# Mutating a minibinder against the ferric uptake regulation protein

Target, bacterial ferric uptake regulation protein: MQMKQQVKERFNHFLSRKHLKTTLQRNLVVDAMVELGRHTHVDELYLLLRAKYPYIGHATVYRSLRLLAESGLAREIYLGDGITRYELARQGERHDYLVCSDCGTVTEFENSSVEKEQLRLAHNLGFAIETLKIELKGLCRHCQVRHSNTN

Starting minibinder: SEEEEEKEYERYIKELEELMKQFPGVTIRIQIGKDSMAIFLSDDGVVVVPGQKLSKKTQIQFLKIAVLALKAVLEMMK

Predicted starting complex, target first:
């Protein structure tokens, strides 16, 4: 649903920044990870996907999981048996906004450098994040003009 | 090293002060999961208030995000 689309959009953005193509098979791996809802290893996910999509390649599944982990959209889990497992990082609601301290108007902003560093910090803290928020409070352009024209 | 971290922290503090003077009265709140930081400008300079105990390394990462966010908003407001 919305979670699948959100994860795919973020993954495709990451792939674009790495000059890698979005492919149907990579998107199928994302969909399967969202539907599974738990950690898995590459062989298990491959068998699940192959049952529905017989032409999917094991190398593609492995590489897609690696790219998901590199992007911060999945985390690697080590249980001490020498097998690397993957789980989607929990995706919190992301709100970067400016709030006018006078009129209360809320303006959302987006910036790729901000997003990259928010995700890097979330990754360094070791887990999926529920919330990525930046709030700036100050006077919006309209209220700045009004304060300048004190009549 | 601790010396390198302190120098990096002070660099971000100086940059924040310059940017925040361009946006008088601005306050910044950043939340990454359960970890947070608030930043504002007082008469004595930039005040940094972590929402919980944060390592210096983590605080530097929050400060970097604050600098980038301020730059983005100031550019948007031009």
């Amino acid at each position: 649903m919305q979670m699948k689309q959100q994860v795919k959009e973020r993954f495709n953005h990451f792939l674009s920044r790495k000059h890698l193509k979005t492919t149907l098979q990579r998107n199928l791996v994302v969909d399967a990870m969202v539907e599974l809802g738990r950690h898995t290893h590459v062989d298990e996910l491959y068998l699940l996907l192959r049952a529905k999509y017989p032409y999917i390649g094991h190398a593609t599944v492995y590489r897609s999981l690696r790219l998901l982990a590199e992007s911060g959209l999945a985390r690697e889990i080590y249980l001490g048996d020498g097998i690397t497992r993957y789980e989607l990082a929990r995706q919190g609601e992301r709100h970067d906004y400016l709030v006018c301290s006078d009129c209360g108007t809320v303006t959302e902003f987006e910036n790729s450098s901000v997003e990259k560093e928010q995700l890097r910090l979330a990754h360094n803290l070791g887990f999926a994040i529920e919330t990525l928020k930046i709030e700036l409070k100050g006077l919006c352009r309209h209220c700045q003009v009004r304060h300048s024209n004190t009549n | 090293s601790e010396e390198e971290e302190e120098k990096e922290y002070e660099r971000y503090i100086k940059e924040l002060e310059e940017l925040m003077k361009q946006f008088p009265g601005v306050t910044i709140r950043i939340q990454i999961g359960k970890d947070s930081m608030a930043i504002f400008l007082s008469d004595d300079g930039v005040v940094v208030v972590p929402g919980q105990k944060l390592s210096k390394k983590t605080q530097i990462q929050f400060l970097k995000i604050a600098v980038l966010a301020l730059k983005a908003v100031l550019e948007m407001m031009k």

All structures here were computed, and every change in binding is a prediction rather than a measurement.

## T27V

The starting design served as the first template, the best design so far against which a variant was compared. Its T27, in the first strand, formed a backbone hydrogen bond with target K137. Mutation to valine was predicted to weaken binding greatly, and no reliable complex emerged. Valine can make the same backbone bond, so the contacts did not explain the loss.

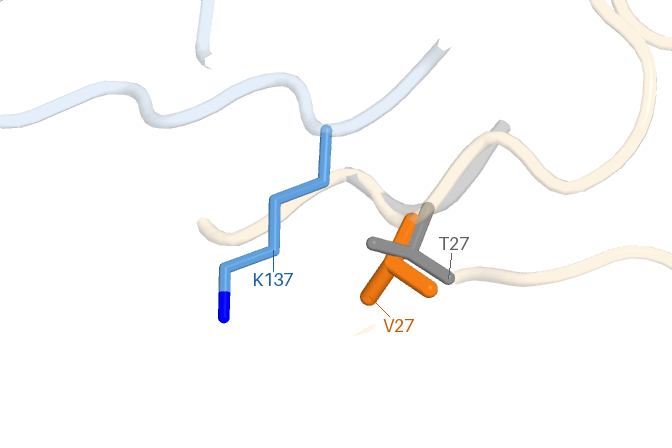
T27V beside target K137, with the old side chain gray, the new one orange and the target blue. Only one of the repeated predictions is pictured each time, with dashes for its possible hydrogen bonds; the text follows the consensus of the predictions, so the two can differ.

## V26I + I30V

In the same binder strand, V26 lay against target L136 and I30 against target I134. Predicted affinity was lower for this variant, which could not be placed on the target with confidence. Adding a carbon at one site and removing one at the other may have spoiled a close fit, but their effects could not be separated.

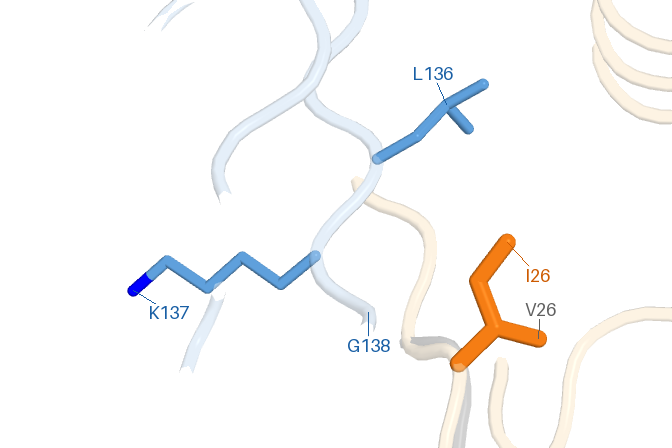
V26I with target L136, K137 and G138.

## V26A + M76T

Binder V26 touched target L136, and M76, in the second helix, touched target F109. Together the mutations were predicted to weaken binding sharply. No dependable model of the complex resulted, though both side chains were shorter and plausibly covered less of the target's hydrophobic surface.

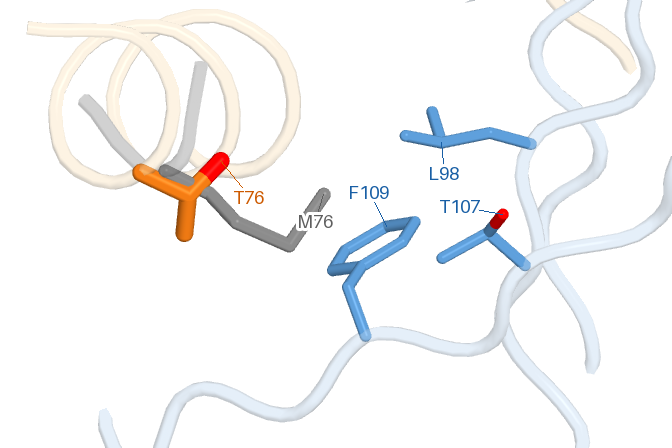
M76T with target L98, T107 and F109.

## F23Y

Binder F23, in the loop before the first strand, rested on target L98 and G138. Tyrosine was predicted to strengthen binding, and this variant became the template. Y23 kept those contacts, reached target L139 and hydrogen-bonded to its backbone, while binder M76 lost contact with target F109. The likely advantage was a ring that retained its packing while offering a hydrogen-bonding group.

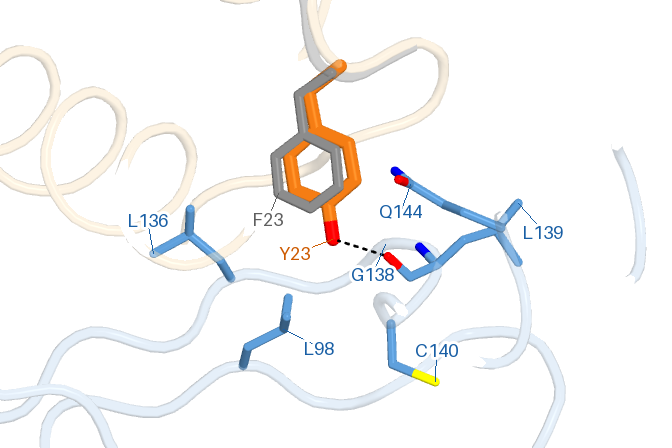
F23Y among target L98, L136, G138, L139, C140 and Q144.

## K34P + L70V

Binder K34, in the loop after the first strand, touched target F127, while L70 in the second helix only grazed target L136. Predicted affinity was far lower, and the binding position was uncertain. Proline could have constrained the loop, and β-branched valine could have destabilized the helix.

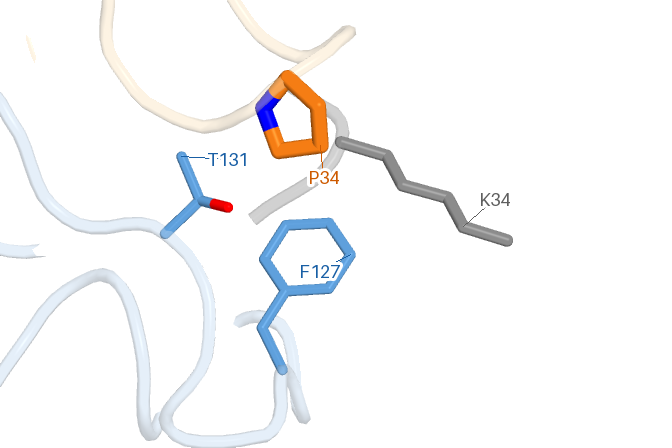
K34P near target F127 and T131, with the variant laid onto the earlier design's pose.

## Y23W + T27I + R29N

Binder Y23 touched target L98, G138 and L139 and bonded to the L139 backbone. T27 and R29 paired through their backbones with target K137 and E135. The combination was predicted to strengthen binding and became the template.

W23 traded target L98 for L136 and kept the bond to L139. The strand pairing survived, and N29 added a side-chain hydrogen bond to target E135. Binder M76 now met target L98 and F109, although binder A69 lost F109. The larger ring and the added bond may both have helped, but no mutation was tested alone.

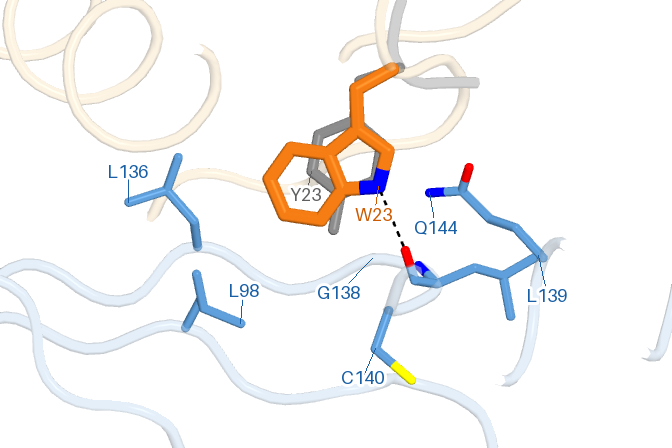
Y23W among target L98, L136, G138, L139, C140 and Q144.

## I27S + D35H + K64R

Binder I27 paired with target K137, D35 in the second strand touched target L125, and K64 in the second helix formed a salt bridge with target E117. Predicted affinity was essentially unchanged, so the template stayed.

S27 kept the backbone bond, H35 also reached target F127, and R64 kept the salt bridge but lay near the like charge of target R120. Binder A69 regained target F109 and binder K78 bonded to target R141, while the binder lost some packing against target L136 and the N29 side-chain bond. Gains and losses may have cancelled.

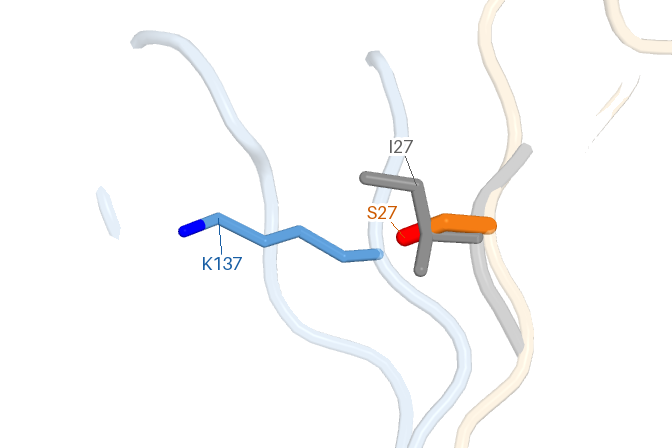
I27S beside target K137.

## I27V + N29P

Binder I27 and N29 made backbone bonds with target K137 and E135, and the N29 side chain also bonded to E135. These mutations were predicted to weaken binding severely, leaving no trustworthy complex. Proline lacks an amide hydrogen and probably disrupted the strand pairing, though a contribution from valine could not be excluded.

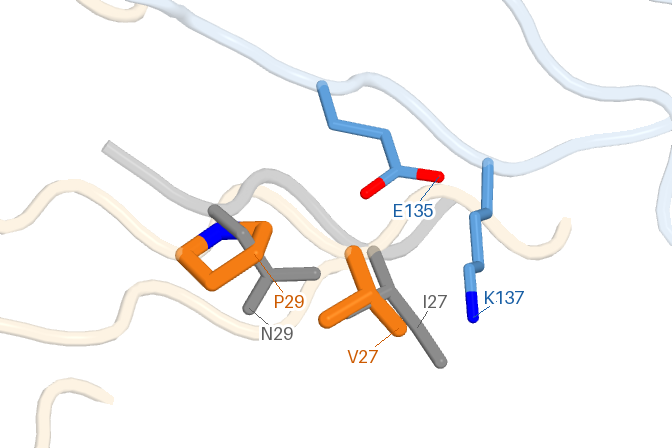
I27V + N29P with target E135 and K137.

## D35V + A72V

Binder D35 touched target L125, and A72 in the second helix touched target N111. Predicted affinity was higher with the two valines, and this variant became the template.

V35 contacted both L125 and F127 of the target, and V72 both F109 and N111. Binder A69 regained target F109 and binder M77 met target C140, while binder M76 left target L98. Replacing a charge beside hydrophobic residues and extending a small side chain toward an aromatic ring could each have contributed.

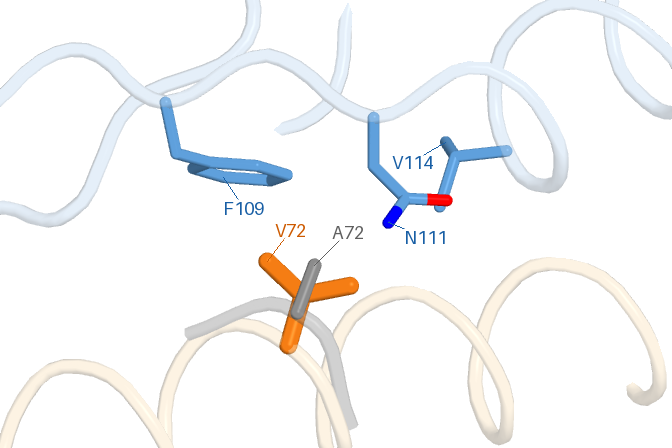
A72V with target F109, N111 and V114.

## V26I + L68A + L70F

Binder V26 and L70 both touched target L136, and L68 in the second helix lay against target E117. The variant was predicted to weaken binding. I26 and F70 still met L136, but binder W23 no longer did, and A68 merely brushed target V114. Crowding around L136 or lost bulk at position 68 could have been responsible.

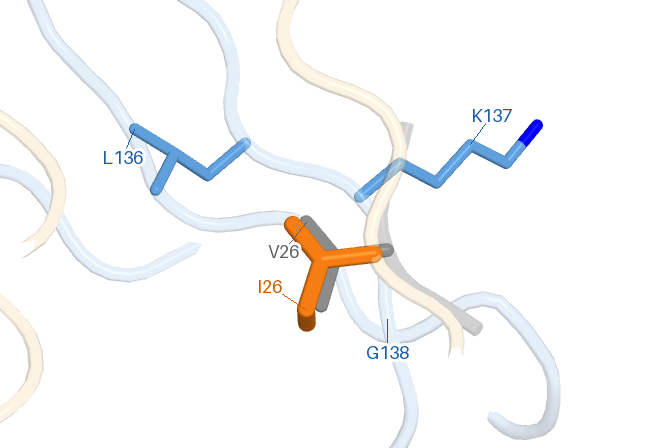
V26I with target L136, K137 and G138.

## N29L + F62W + L68Y

Binder N29 hydrogen-bonded to target E135, while F62 and L68 in the second helix touched target L121 and E117, respectively. Predicted affinity fell steeply, and the complex could not be modelled reliably. Leucine could not supply a side-chain hydrogen bond, and the larger rings may not have fitted, but the cause remained unresolved.

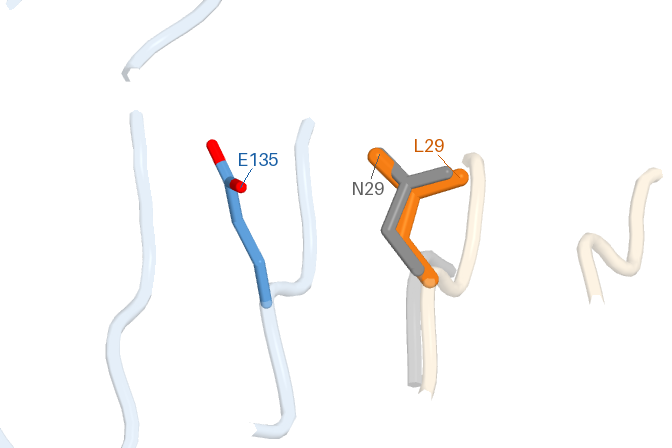
N29L beside target E135.

## N29Q + F62N

Binder N29 bonded to target E135 through both backbone and side chain, and F62 rested on target L121. Here predicted affinity was much lower. Q29 kept only the backbone bond, and N62 scarcely reached L121. The N29 side-chain bond had been lost in an earlier variant without net cost, which made removal of the hydrophobic ring the likelier cause.

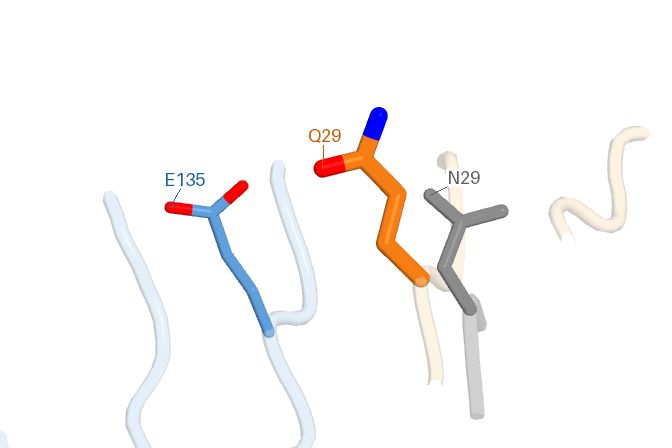
N29Q beside target E135.

## L68S

Binder L68 lay along target E117. Serine here was predicted to weaken binding. S68 hydrogen-bonded to E117, but the salt bridge between that glutamate and binder K64 disappeared. An exposed hydrogen bond apparently did not repay the loss of both the leucine packing and the ion pair.

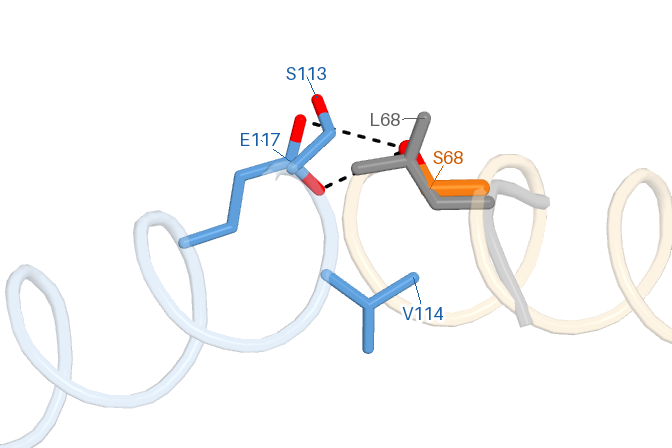
L68S with target S113, V114 and E117.

## Q31I

Binder Q31, in the first strand, made a backbone bond with target K133. Isoleucine left predicted affinity about the same and was not carried forward. I31 kept the bond and added side-chain contact with K133, suggesting that the backbone mattered most here.

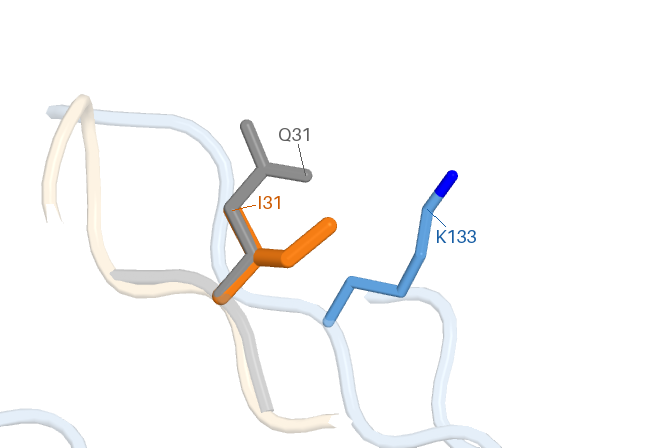
Q31I beside target K133.

## I27V + I28T

Binder I27 paired with target K137, and its neighbor I28 touched target L136. No appreciable change in binding was predicted, and the template was retained. V27 and T28 preserved both interactions, perhaps because both remained β-branched and suited to a strand. Valine at position 27 was thus tolerated here, unlike in the starting design, a difference the contacts did not explain.

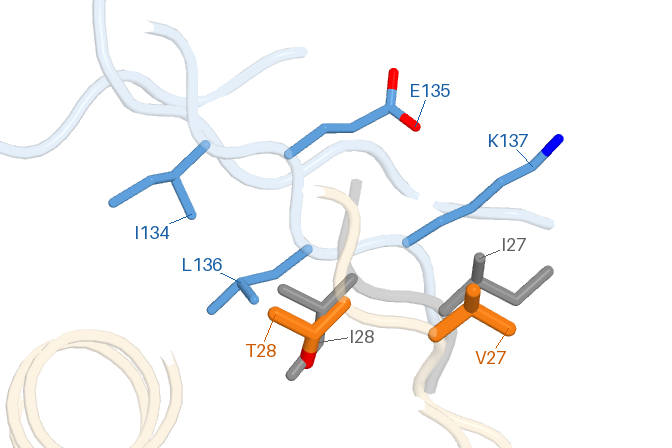
I27V + I28T with target I134, E135, L136 and K137.

## G33I

Binder G33, just past the first strand, formed a backbone bond with target T131. Predicted affinity was lower with isoleucine. I33 touched target G72 and F127, and binder Q61 reached target N124, but the T131 bond was gone. Binder I32 also lost target Q118 and L121, and binder I28 lost target L136. The added bulk probably shifted the strand out of its close fit.

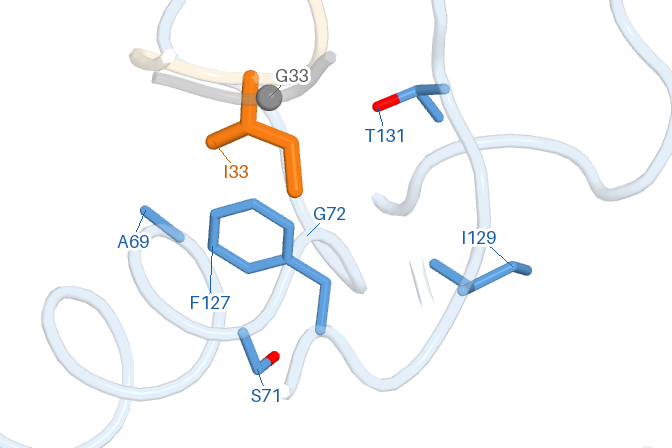
G33I near target G72, F127 and T131, with the old binder laid onto the new pose.

## I27V + Q61L + I65H

Binder I27 paired with target K137. In the second helix, Q61 touched target L121, and I65 sat among target E117, Q118, L121 and I134. This set was predicted to weaken binding greatly.

V27 and L61 kept their partners, but H65 no longer reached I134. Binder I32 lost target Q118 and L125, while binder F62 gained L125. A polar ring in this largely hydrophobic site was the likeliest cause, although it was not tested alone.

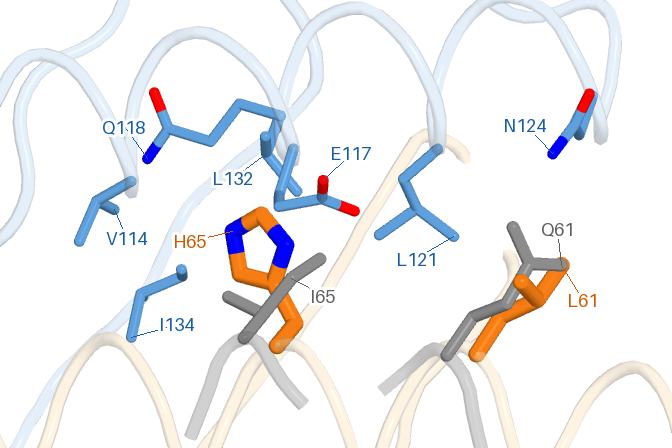
I65H + Q61L with target V114, E117, Q118, L121, L132 and I134.

## V26A + F62I + L70R

Binder V26 and L70 flanked target L136, and F62 touched target L121. The mutations were predicted to weaken binding. I62 kept its contact, but A26 only grazed target K137 and R70 hardly met L136. Binder M76 reached target T107 and binder K78 bonded to target R141, yet these gains apparently did not offset the poorer hydrophobic cover over L136.

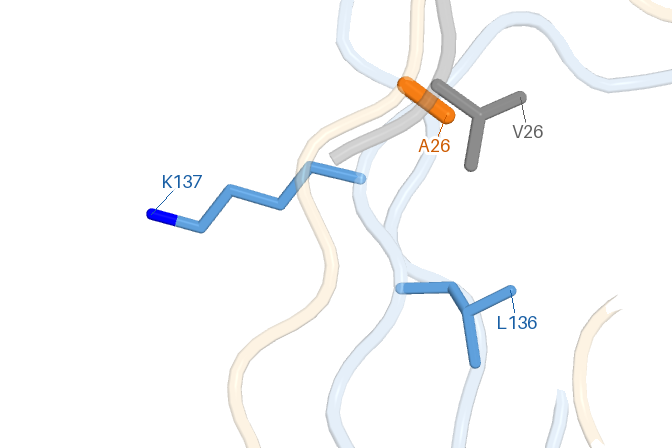
V26A with target L136 and K137.

## The final design

The best design carried F23W + T27I + R29N + D35V + A72V relative to the start. Its interface was modelled with confidence, and its predicted affinity was far higher than that of the starting design.

Final minibinder: SEEEEEKEYERYIKELEELMKQWPGVIINIQIGKVSMAIFLSDDGVVVVPGQKLSKKTQIQFLKIAVLALKVVLEMMK

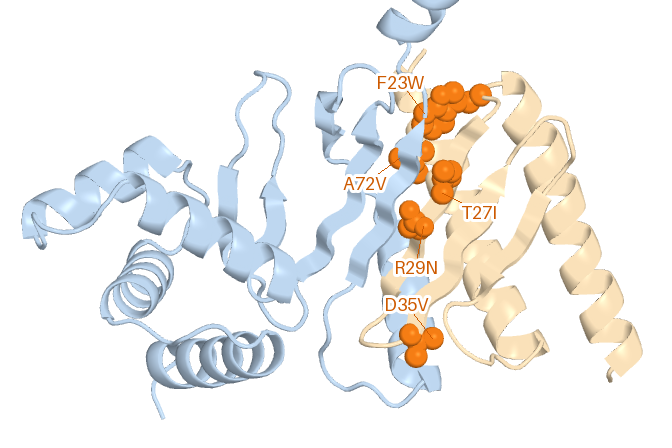
The final complex, with the target pale blue, the binder pale orange and side chains that differ from the start as orange spheres.

## What the predictions favored

The predictions favored a binder strand paired along the target's own, with binder positions 27, 29, 31 and 33 bonding through their backbones to target K137, E135, K133 and T131. Positions 27 and 31 accepted varied side chains, though valine at 27 depended on context. Position 29 did best with asparagine, and position 33 with glycine.

Hydrophobic side chains made most of the remaining interface. Binder V26, I28 and L70 covered target L136, I30 and I65 met target I134, and I32 and F62 lay against target L121. The improved designs placed a hydrogen-bonding aromatic residue at position 23 beside target L139 and, as a pair, valines at 35 and 72 beside target F127 and F109. At target E117, the models preferred binder L68 alongside a positive charge at position 64.

The clearest changes to avoid were bulk at position 33 and serine at 68. On the less direct evidence of combined mutations, the predictions also disfavored proline at 29 or 34, resizing V26, and polar or charged residues at 62, 65 and 70.